Recognition of an anti-sigma factor antagonist by a nanobody

The site considered here, on an anti-sigma factor antagonist from Micromonosporaceae, poses a problem of mixed chemistry. Its helices and loops set nonpolar side chains beside serine hydroxyls and carboxylates. A binder must cover the former without depriving the latter of hydrogen-bond partners, and must do so on a surface that offers little room in places where the target's own side chains protrude.

Target sequence: MELLLSSEQGHDCTIVAVTGDLDLSTSHQLRRRLQTAIEEGARQVVVDLGGVGFMDSSALGMLVVTFKQLRNLGGRLCLAAPRGITRTVIEITAVDKAIDVYDTVAEAEASAAGR

Starting nanobody: EVQLQESGGGLVQAGGSLRLSCAASGSLSSSYSMGWYRQAPGKQREVVAVIGSDGRAAYVDSVKGRFTISRDNAKNTVYLQMNSLKPEDTAVYYCNVFDVARAGLFEWGKGTLVTVSS

Here is the predicted structure of the unmutated complex.
């Protein structure tokens, strides 16, 4: 199963939108897209989870690693618009205590604007 | 390292019950989570249930009301009580741990086969 991925420039950030299930078989596709954005100079990154129906802990592990990578470069990774079981899993695993999570992409963009 | 050992799988008739167990060993923080996933033949692996260190649990819709996840923190063990089993529940069931405090540590067990006959 392939993810649908898109990247676009927001206000002072890069937005990577994900559609599909983020699991062991697909999370590497998002990891590669995020690494490419970082190599191209992205430092404020929003991962838009609005199109994600399922997410497992392998995908969360990859996001935590990328968050730490961006922090070490003086940047930031945050998550936007998780829904349904994806939001619940983020909360139960305490990922939301480590990575900022916003209800909407617009709110995530606003958080990057003054940075 | 963290190692995971599942047990409790088997063959059961539709409408029946099984209880899966999974013990974790190794270094984990005080706030790690555990979960159950499953992979049916020809399908991708999917989440079934997750449970946090405080006992909060979440379930995929297809198992709500039929499956219950629980954990014994003193034994680092997670359980999955599966009731009212259907042939669609046939899969290899994997437990996992996830530890955000350990850099997002993520480990799978080897899996245990559950077969539900009609």
């Amino acid at each position: 199963m392939e993810l649908l991925l898109s990247s676009e420039q927001g206000h002072d950030c890069t937005i990577v939108a994900v559609t599909g299930d983020l699991d062991l078989s697909t999370s590497h596709q998002l990891r590669r897209r995020l690494q490419t954005a970082i190599e191209e100079g992205a430092r404020q990154v929003v991962v838009d989870l609005g199109g994600v129906g399922f997410m497992d802990s392998s995908a969360l592990g990859m996001l935590v690693v990328t968050f730490k990578q961006l922090r070490n470069l003086g940047g930031r990774l945050c998550l936007a618009a998780p829904r349904g079981i994806t939001r619940t899993v983020i909360e139960i695993t305490a990922v939301d205590k480590a990575i900022d999570v916003y209800d909407t992409v617009a709110e995530a963009e606003a958080s990057a604007a003054g940075r | 390292e963290v190692q995971l050992q599942e047990s409790g799988g088997g063959l059961v008739q539709a409408g029946g019950s099984l209880r899966l167990s999974c013990a974790a060993s190794g270094s984990l923080s005080s706030s790690y989570s555990m979960g159950w996933y499953r992979q049916a033949p020809g399908k991708q692996r999917e989440v079934v249930a997750v449970i946090g260190s405080d006992g909060r649990a979440a379930y995929v819709d297809s198992v709500k009301g039929r499956f219950t996840i629980s954990r014994d923190n003193a034994k680092n063990t997670v359980y999955l009580q599966m009731n009212s089993l259907k042939p669609e529940d046939t899969a290899v069931y994997y437990c996992n741990v996830f530890d955000v405090a350990r850099a997002g540590l993520f480990e799978w067990g080897k899996g245990t086969l559950v077969t539900v006959s009609s």

All structures and changes in binding described here are computed, and none has been tested by experiment. Numbering is sequential along each chain and follows no antibody scheme.

At the outset, the binder's CDR3 loop lays Phe98 across the target's Ser57, Leu60, Gly61, Thr93 and Val95, with Val100 and Phe106 on neighboring surface. CDR1 meets target Thr93, CDR2 meets Glu91 and Ile92, and framework Tyr37 lies against target Asp56. Each design is made from the baseline, the best sequence so far, and compared with it. Substitutions are always in the binder.

Design 1. The variant with leucine in place of Ser31, glycine in place of Ala103 and glutamine in place of Phe106 is predicted to bind more tightly than the starting nanobody. In CDR1, Leu31 brushes target Thr93, where serine had no lasting contact. In CDR3, Gly103 grazes target Val64, Val65 and Lys68, as alanine did. Gln106 keeps the ring's contacts with target Ser57 and Ser58 and adds hydrogen bonds to both, while framework Trp108 leaves target Leu24. This comparison cannot apportion the credit, and all three substitutions enter the baseline.

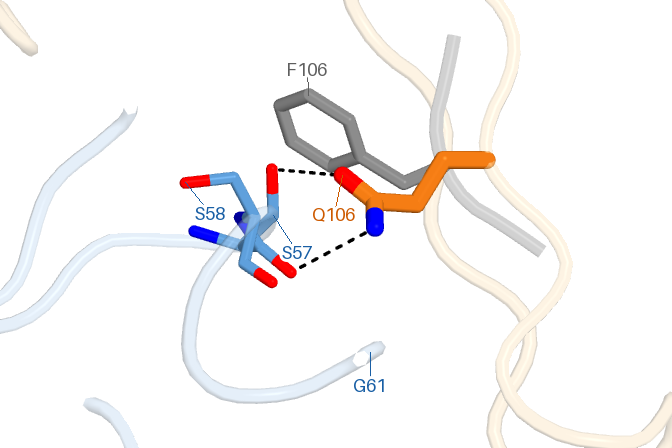
Glutamine (orange) in place of Phe106 (gray) beside target Ser57, Ser58 and Gly61 (blue), in the colors used for all close-ups. Each close-up shows one of several predicted models, with close polar atoms joined by dashes; only those that persist from model to model count as bonds in the text.

Design 2. Introduced into the baseline, asparagine in place of Arg56 and threonine in place of Phe98 produce a large predicted loss in binding. Arg56 of CDR2 forms a salt bridge with target Glu91, whereas the short, neutral asparagine only skims Ile92. Of the ring's partners on the target, Thr98 keeps Thr93 but gives up Ser57, Leu60 and Val95. The binder's Val100 also parts from target Ala94. Lost charge pairing and lost nonpolar cover could each be responsible, and neither substitution is kept.

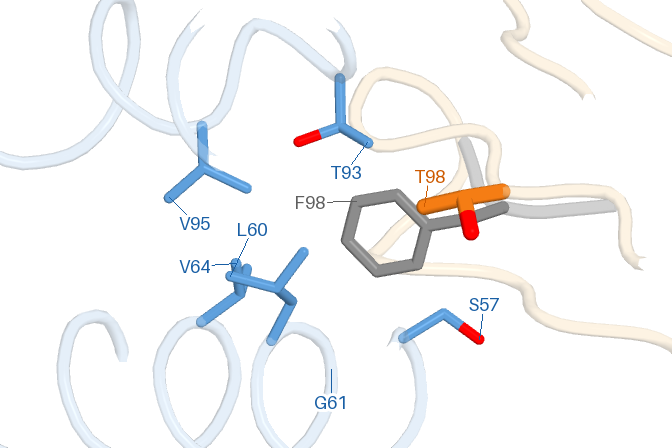
Threonine in place of Phe98, with target Ser57, Leu60, Thr93 and Val95.

Design 3. With phenylalanine restored in place of Gln106, binding would probably be improved. The ring rests against target Ser57 and Ser58 without the amide's hydrogen bonds. In the framework, Tyr37 gains a hydrogen bond to target Asp56, Val47 meets the same aspartate, and Arg45 reaches target Leu24. The ring may therefore help to seat the neighboring framework. This design becomes the baseline, and since it differs from the start only by Leu31 and Gly103, that pair is favorable without the glutamine.

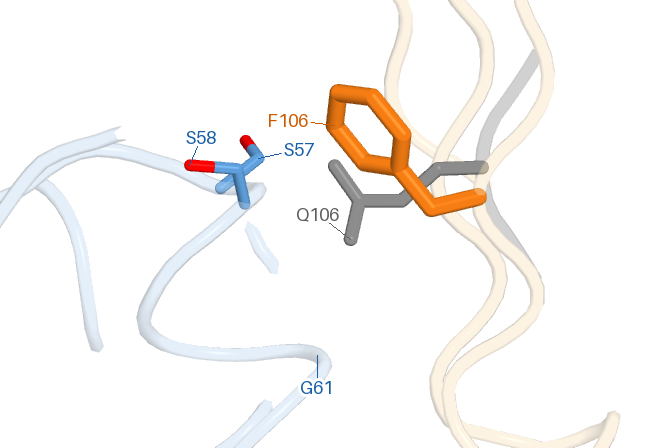
Phenylalanine in place of Gln106, with target Ser57, Ser58 and Gly61.

Design 4. The variant with leucine in place of Ile51 is predicted to bind far less tightly than the baseline. Either isomer makes only glancing contact with target Ile92 from CDR2. The losses appear in the framework, where Tyr37 and Val47 give up their hydrogen bond and contact, respectively, with target Asp56, and Val60 leaves target Phe54. Residue 51 usually faces a nanobody's core, so the altered branching may disturb the binding face from within. Isoleucine stays.

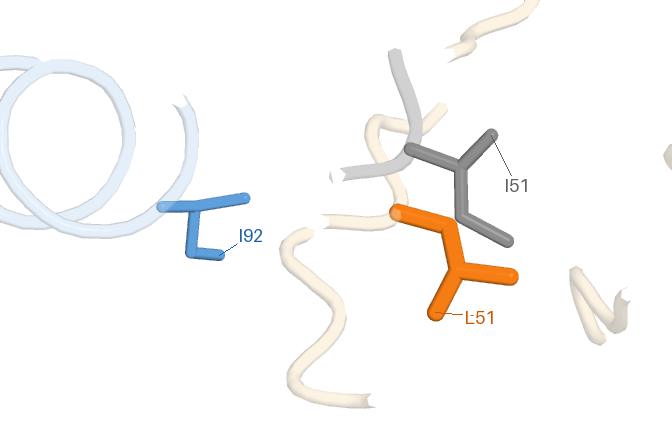
Leucine in place of Ile51, with target Ile92.

Design 5. Introduced into CDR3, phenylalanine in place of Gly104 produces a large loss in computed binding. Glycine merely grazes target Gly61 and Val64, while the ring lies against Val64, Phe67, Lys68 and Ala98. Elsewhere, the binder's Tyr37 shifts its hydrogen bonding from target Asp56 to Ser57, its Val50 leaves Ile92, and its Phe98 leaves Ser57. The new contacts appear to come at the expense of the established fit, and glycine is retained.

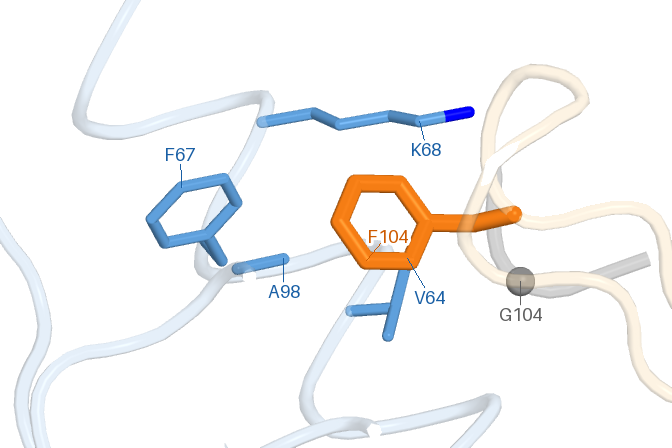
Phenylalanine in place of Gly104, with target Val64, Phe67, Lys68 and Ala98.

Design 6. If glutamine were put in place of Ile51, binding would probably be severely compromised. The slight contact with target Ile92 persists and no other changes, so the contacts do not explain the result. Together with design 4, it suggests that isoleucine's particular shape supports CDR2. The baseline stands.

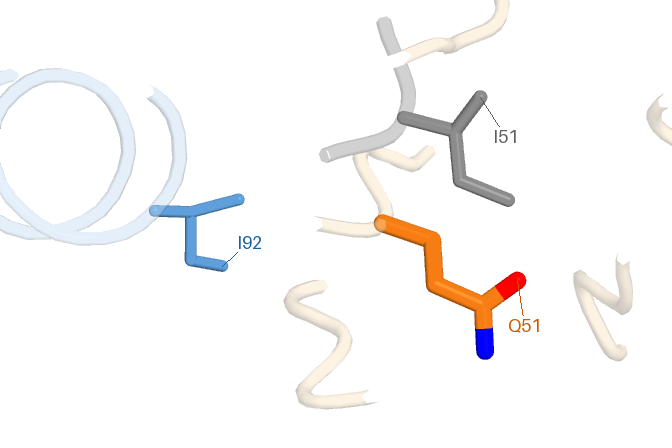
Glutamine in place of Ile51, with target Ile92.

Design 7. The variant with aspartate in place of Asn96 and isoleucine in place of Phe98 is predicted to bind far less tightly. At the base of CDR3, Asp96 turns a faint contact with target Ser57 into a hydrogen bond. Ile98 keeps target Leu60 and Thr93 but loses Ser57, Gly61 and Val95. The framework contacts gained in design 3 disappear, although others form with target Phe54 and Asp56. A carboxylate near target Asp56 may be unfavorable, as may the reduced cover at position 98. Both substitutions are discarded.

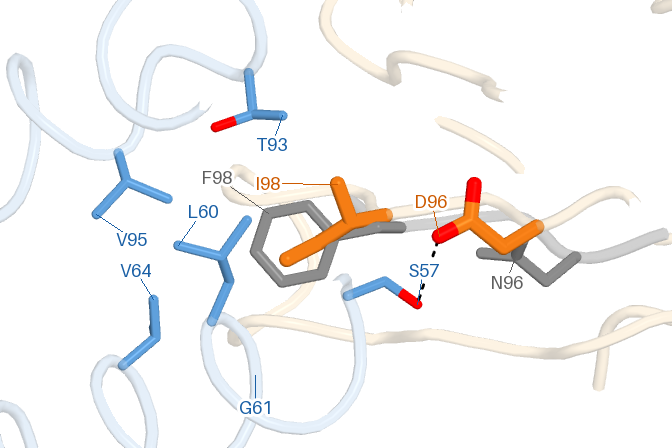
Isoleucine in place of Phe98 and aspartate in place of Asn96, with target Ser57, Leu60, Gly61, Thr93 and Val95.

Design 8. Introduced together, leucine in place of Phe98 and tyrosine in place of Leu105 produce a predicted gain in binding. Leu98 gives up target Leu60 and Val95 but still spans Ser57, Gly61 and Thr93, a reach that neither threonine nor isoleucine achieves. Position 105 of CDR3 has no persistent contact with the target before or after. The contacts do not account for the gain, which may reflect a better fit of leucine or an effect of tyrosine on the loop. Both pass into the baseline.

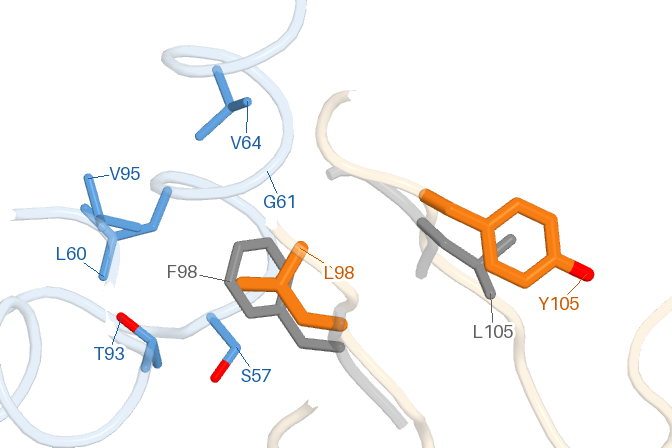
Leucine in place of Phe98 and tyrosine in place of Leu105, with target Ser57, Leu60, Gly61, Thr93 and Val95.

Design 9. With asparagine in place of Phe106, binding would probably be greatly weakened. The small amide holds target Ser57 but no longer Ser58. The binder's Tyr37 leaves target Leu24 and loses its hydrogen bonds to Asp56 and the Ser58 backbone, and new framework contacts with target Phe54 and Met1 evidently do not compensate. As in design 3, position 106 seems to influence how the framework sits. Phenylalanine remains.

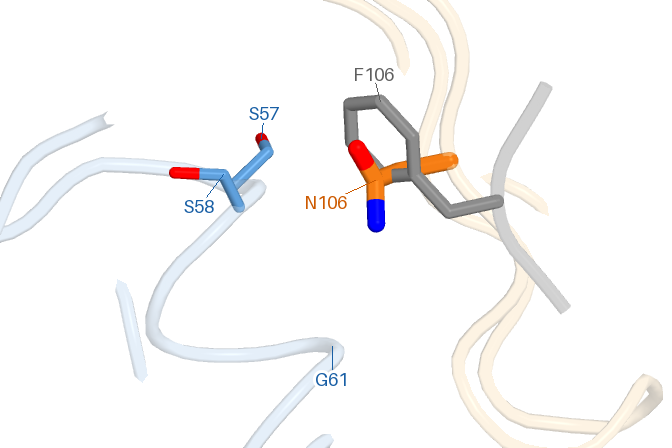
Asparagine in place of Phe106, with target Ser57, Ser58 and Gly61.

Design 10. The variant with leucine in place of Asn96 binds far less tightly in the prediction. Leucine presses against target Ser57, which asparagine scarcely reaches. The binder's Tyr37 gains a hydrogen bond to the Ser57 backbone but loses those to target Asp56 and Ser58, along with its contact with Leu24. Here and in design 7, closer engagement of Ser57 accompanies a displaced Tyr37, suggesting that a light touch suits this position. Asparagine is kept.

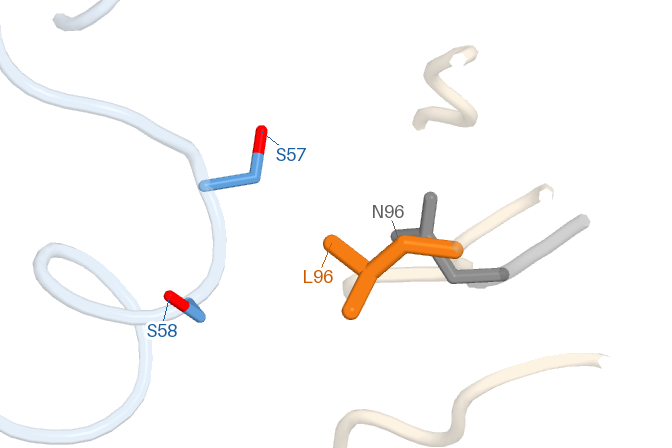
Leucine in place of Asn96, with target Ser57 and Ser58.

Design 11. Introduced into the baseline, leucine in place of Ile51, leucine in place of Ala58 and lysine in place of Leu98 produce a large predicted loss. No reliable binding arrangement emerges, so new contacts cannot be assigned. In the baseline, Ala58 of CDR2 lies lightly against target Ile85, Val89 and Ile92, where leucine might be crowded. Lysine would bring a charge to the patch around target Gly61 and Thr93, and Leu51 is already unfavorable alone. None is carried forward.

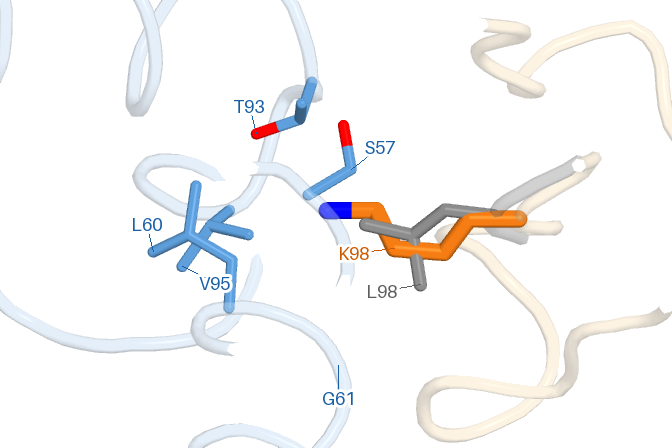
Lysine in place of Leu98, overlaid on the baseline pose, with target Ser57, Leu60, Gly61, Thr93 and Val95.

Design 12. If glutamine were put in place of Gly103, leucine in place of Gly104 and asparagine in place of Phe106, binding would probably be severely compromised. The glycines lie close to the target helix bearing Val64 and Val65. After substitution the binder shifts, so that Gln103 only brushes target Lys68, Leu104 finds no steady partner, and Asn106 just reaches target Ser58. The binder's Tyr37 again trades Asp56 and Ser58 for Ser57. Because Asn106 is costly alone, the effect of replacing the glycines is unresolved. The baseline is unchanged.

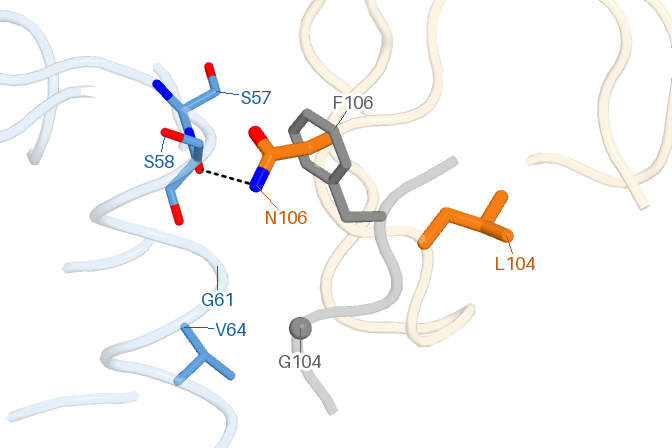
Asparagine in place of Phe106 and leucine in place of Gly104, with target Ser57, Ser58, Gly61 and Val64.

Design 13. The variant with aspartate in place of Gly52, arginine in place of Ala57 and alanine in place of Val100 is predicted to bind far less tightly. The modeled complex is too uncertain to interpret. In the baseline, the two small CDR2 residues skirt target Ile92, and Val100 rests against target Val95. Charged groups beside the isoleucine and reduced cover of the valine are both plausible liabilities, but they cannot be separated. All three substitutions are dropped.

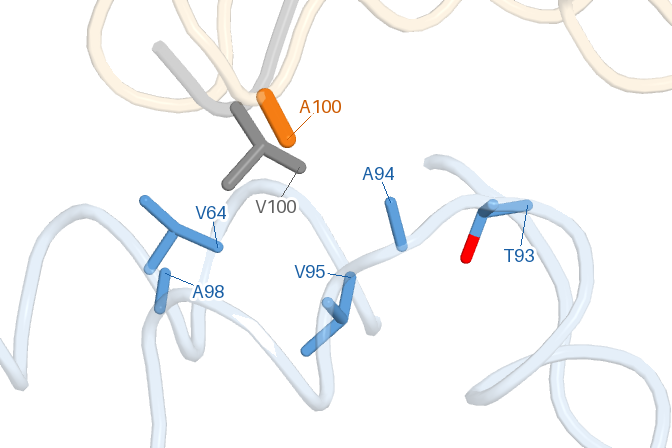
Alanine in place of Val100, with target Thr93, Ala94 and Val95.

Design 14. Introduced into CDR3, proline in place of Gly103 produces a large loss in predicted binding. Proline makes firmer contact with target Lys68 but no longer grazes Val64 and Val65. The binder's Tyr37 loses its hold on target Leu24, Asp56 and Ser58. Proline restricts the backbone far more than glycine or the original alanine, and may prevent the loop from following the helix. Glycine stays.

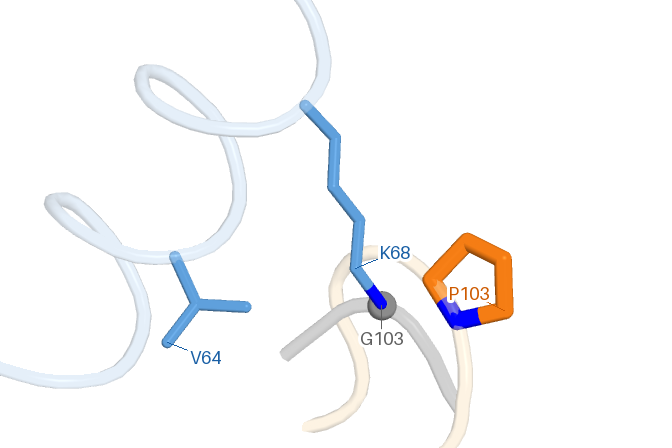
Proline in place of Gly103, with target Val64 and Lys68.

Design 15. With tyrosine in place of Ser33, binding would probably be greatly impaired. The CDR1 serine sits directly against target Thr93, whereas the tyrosine variant has no dependable placement on the target. The likely inference is that an aromatic ring cannot fit where the two surfaces already meet. Serine is retained.

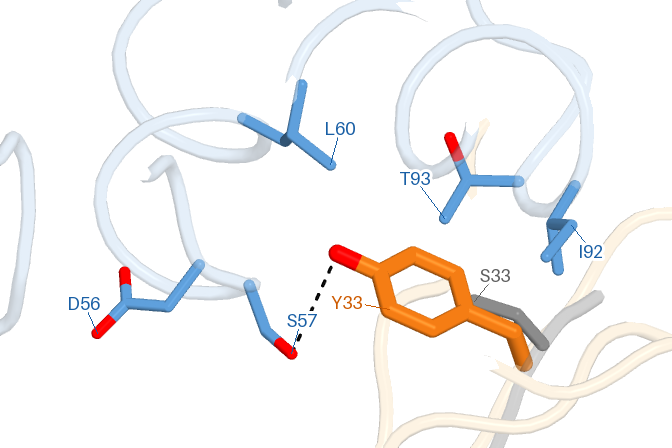
Tyrosine in place of Ser33, with target Asp56, Ser57, Leu60, Ile92 and Thr93.

Design 16. The variant with methionine in place of Gly52, leucine in place of Arg56 and threonine in place of Val100 is expected to bind far less tightly. Its position on the target cannot be established. Leucine cannot reproduce arginine's salt bridge and backbone hydrogen bond with target Glu91. Methionine adds bulk near target Ile92, and threonine brings a hydroxyl toward the nonpolar target Val95. Any of these could contribute, and none is adopted.

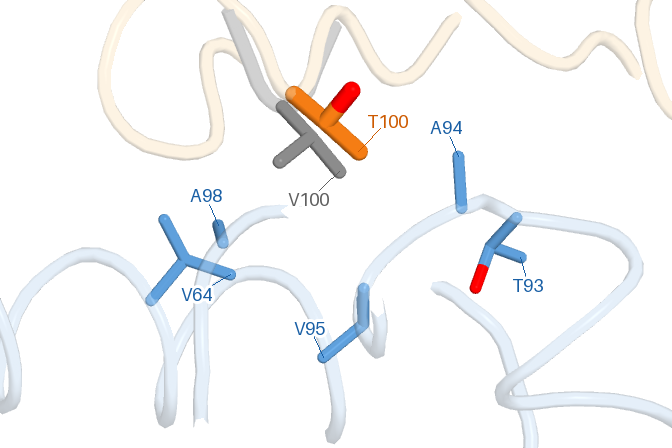
Threonine in place of Val100, overlaid on the baseline pose, with target Thr93, Ala94 and Val95.

Design 17. Introduced into the baseline, histidine in place of Phe106 produces a large predicted loss in binding. The imidazole leaves target Ser57 and Ser58 and only skims Gly61. The binder's Asn96 gains a hydrogen bond to target Ser57, but its Tyr37 loses Leu24, Asp56 and Ser58. Aromatic character alone thus seems insufficient, and the larger, less polar phenyl ring is kept.

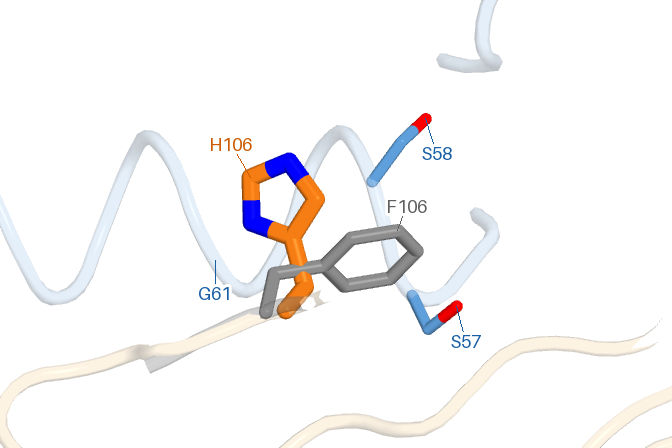
Histidine in place of Phe106, with target Ser57, Ser58 and Gly61.

The best sequence overall is design 8, which differs from the start by Leu31, Leu98, Gly103 and Tyr105. It is predicted to bind far more tightly than the starting nanobody, and its interface is modeled with confidence.

Final nanobody: EVQLQESGGGLVQAGGSLRLSCAASGSLSSLYSMGWYRQAPGKQREVVAVIGSDGRAAYVDSVKGRFTISRDNAKNTVYLQMNSLKPEDTAVYYCNVLDVARGGYFEWGKGTLVTVSS

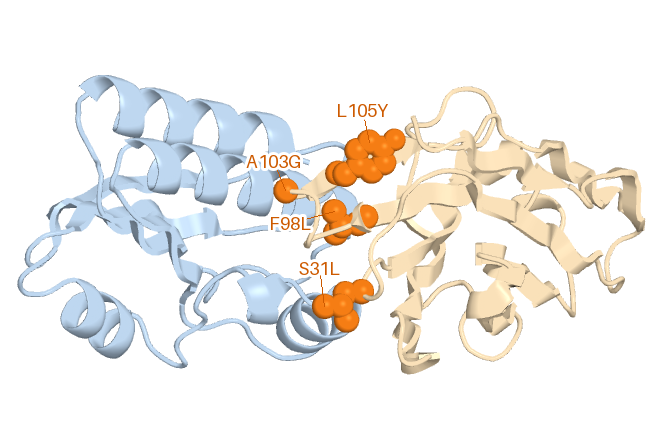
The final complex, with the target in pale blue, the binder in pale orange and the side chains that differ from the start as orange spheres.

For this target, the predictions favor a binder whose framework and CDR3 work together. Framework Tyr37 hydrogen bonds to target Asp56 and the Ser58 backbone, while Arg45 and Trp108 cover target Leu24, and Val47 and Val60 cover target Phe54. Phenylalanine at binder position 106, over target Ser57 and Ser58, is preferred to glutamine and strongly preferred to asparagine or histidine. Position 98 appears to need a nonpolar side chain that spans target Ser57, Gly61 and Thr93, as leucine and phenylalanine do. The binder's Val100 against target Val95, Val50 against Ile92 and Arg56 paired with Glu91 complete the interface, although none is tested in isolation.

The predictions also favor a small residue at binder position 33, isoleucine at 51, asparagine at 96 and glycine at 103 and 104. They count against bulk where the surfaces already meet, against proline at position 103, and against new local contacts that cost Tyr37 its hydrogen bond to the target's Asp56.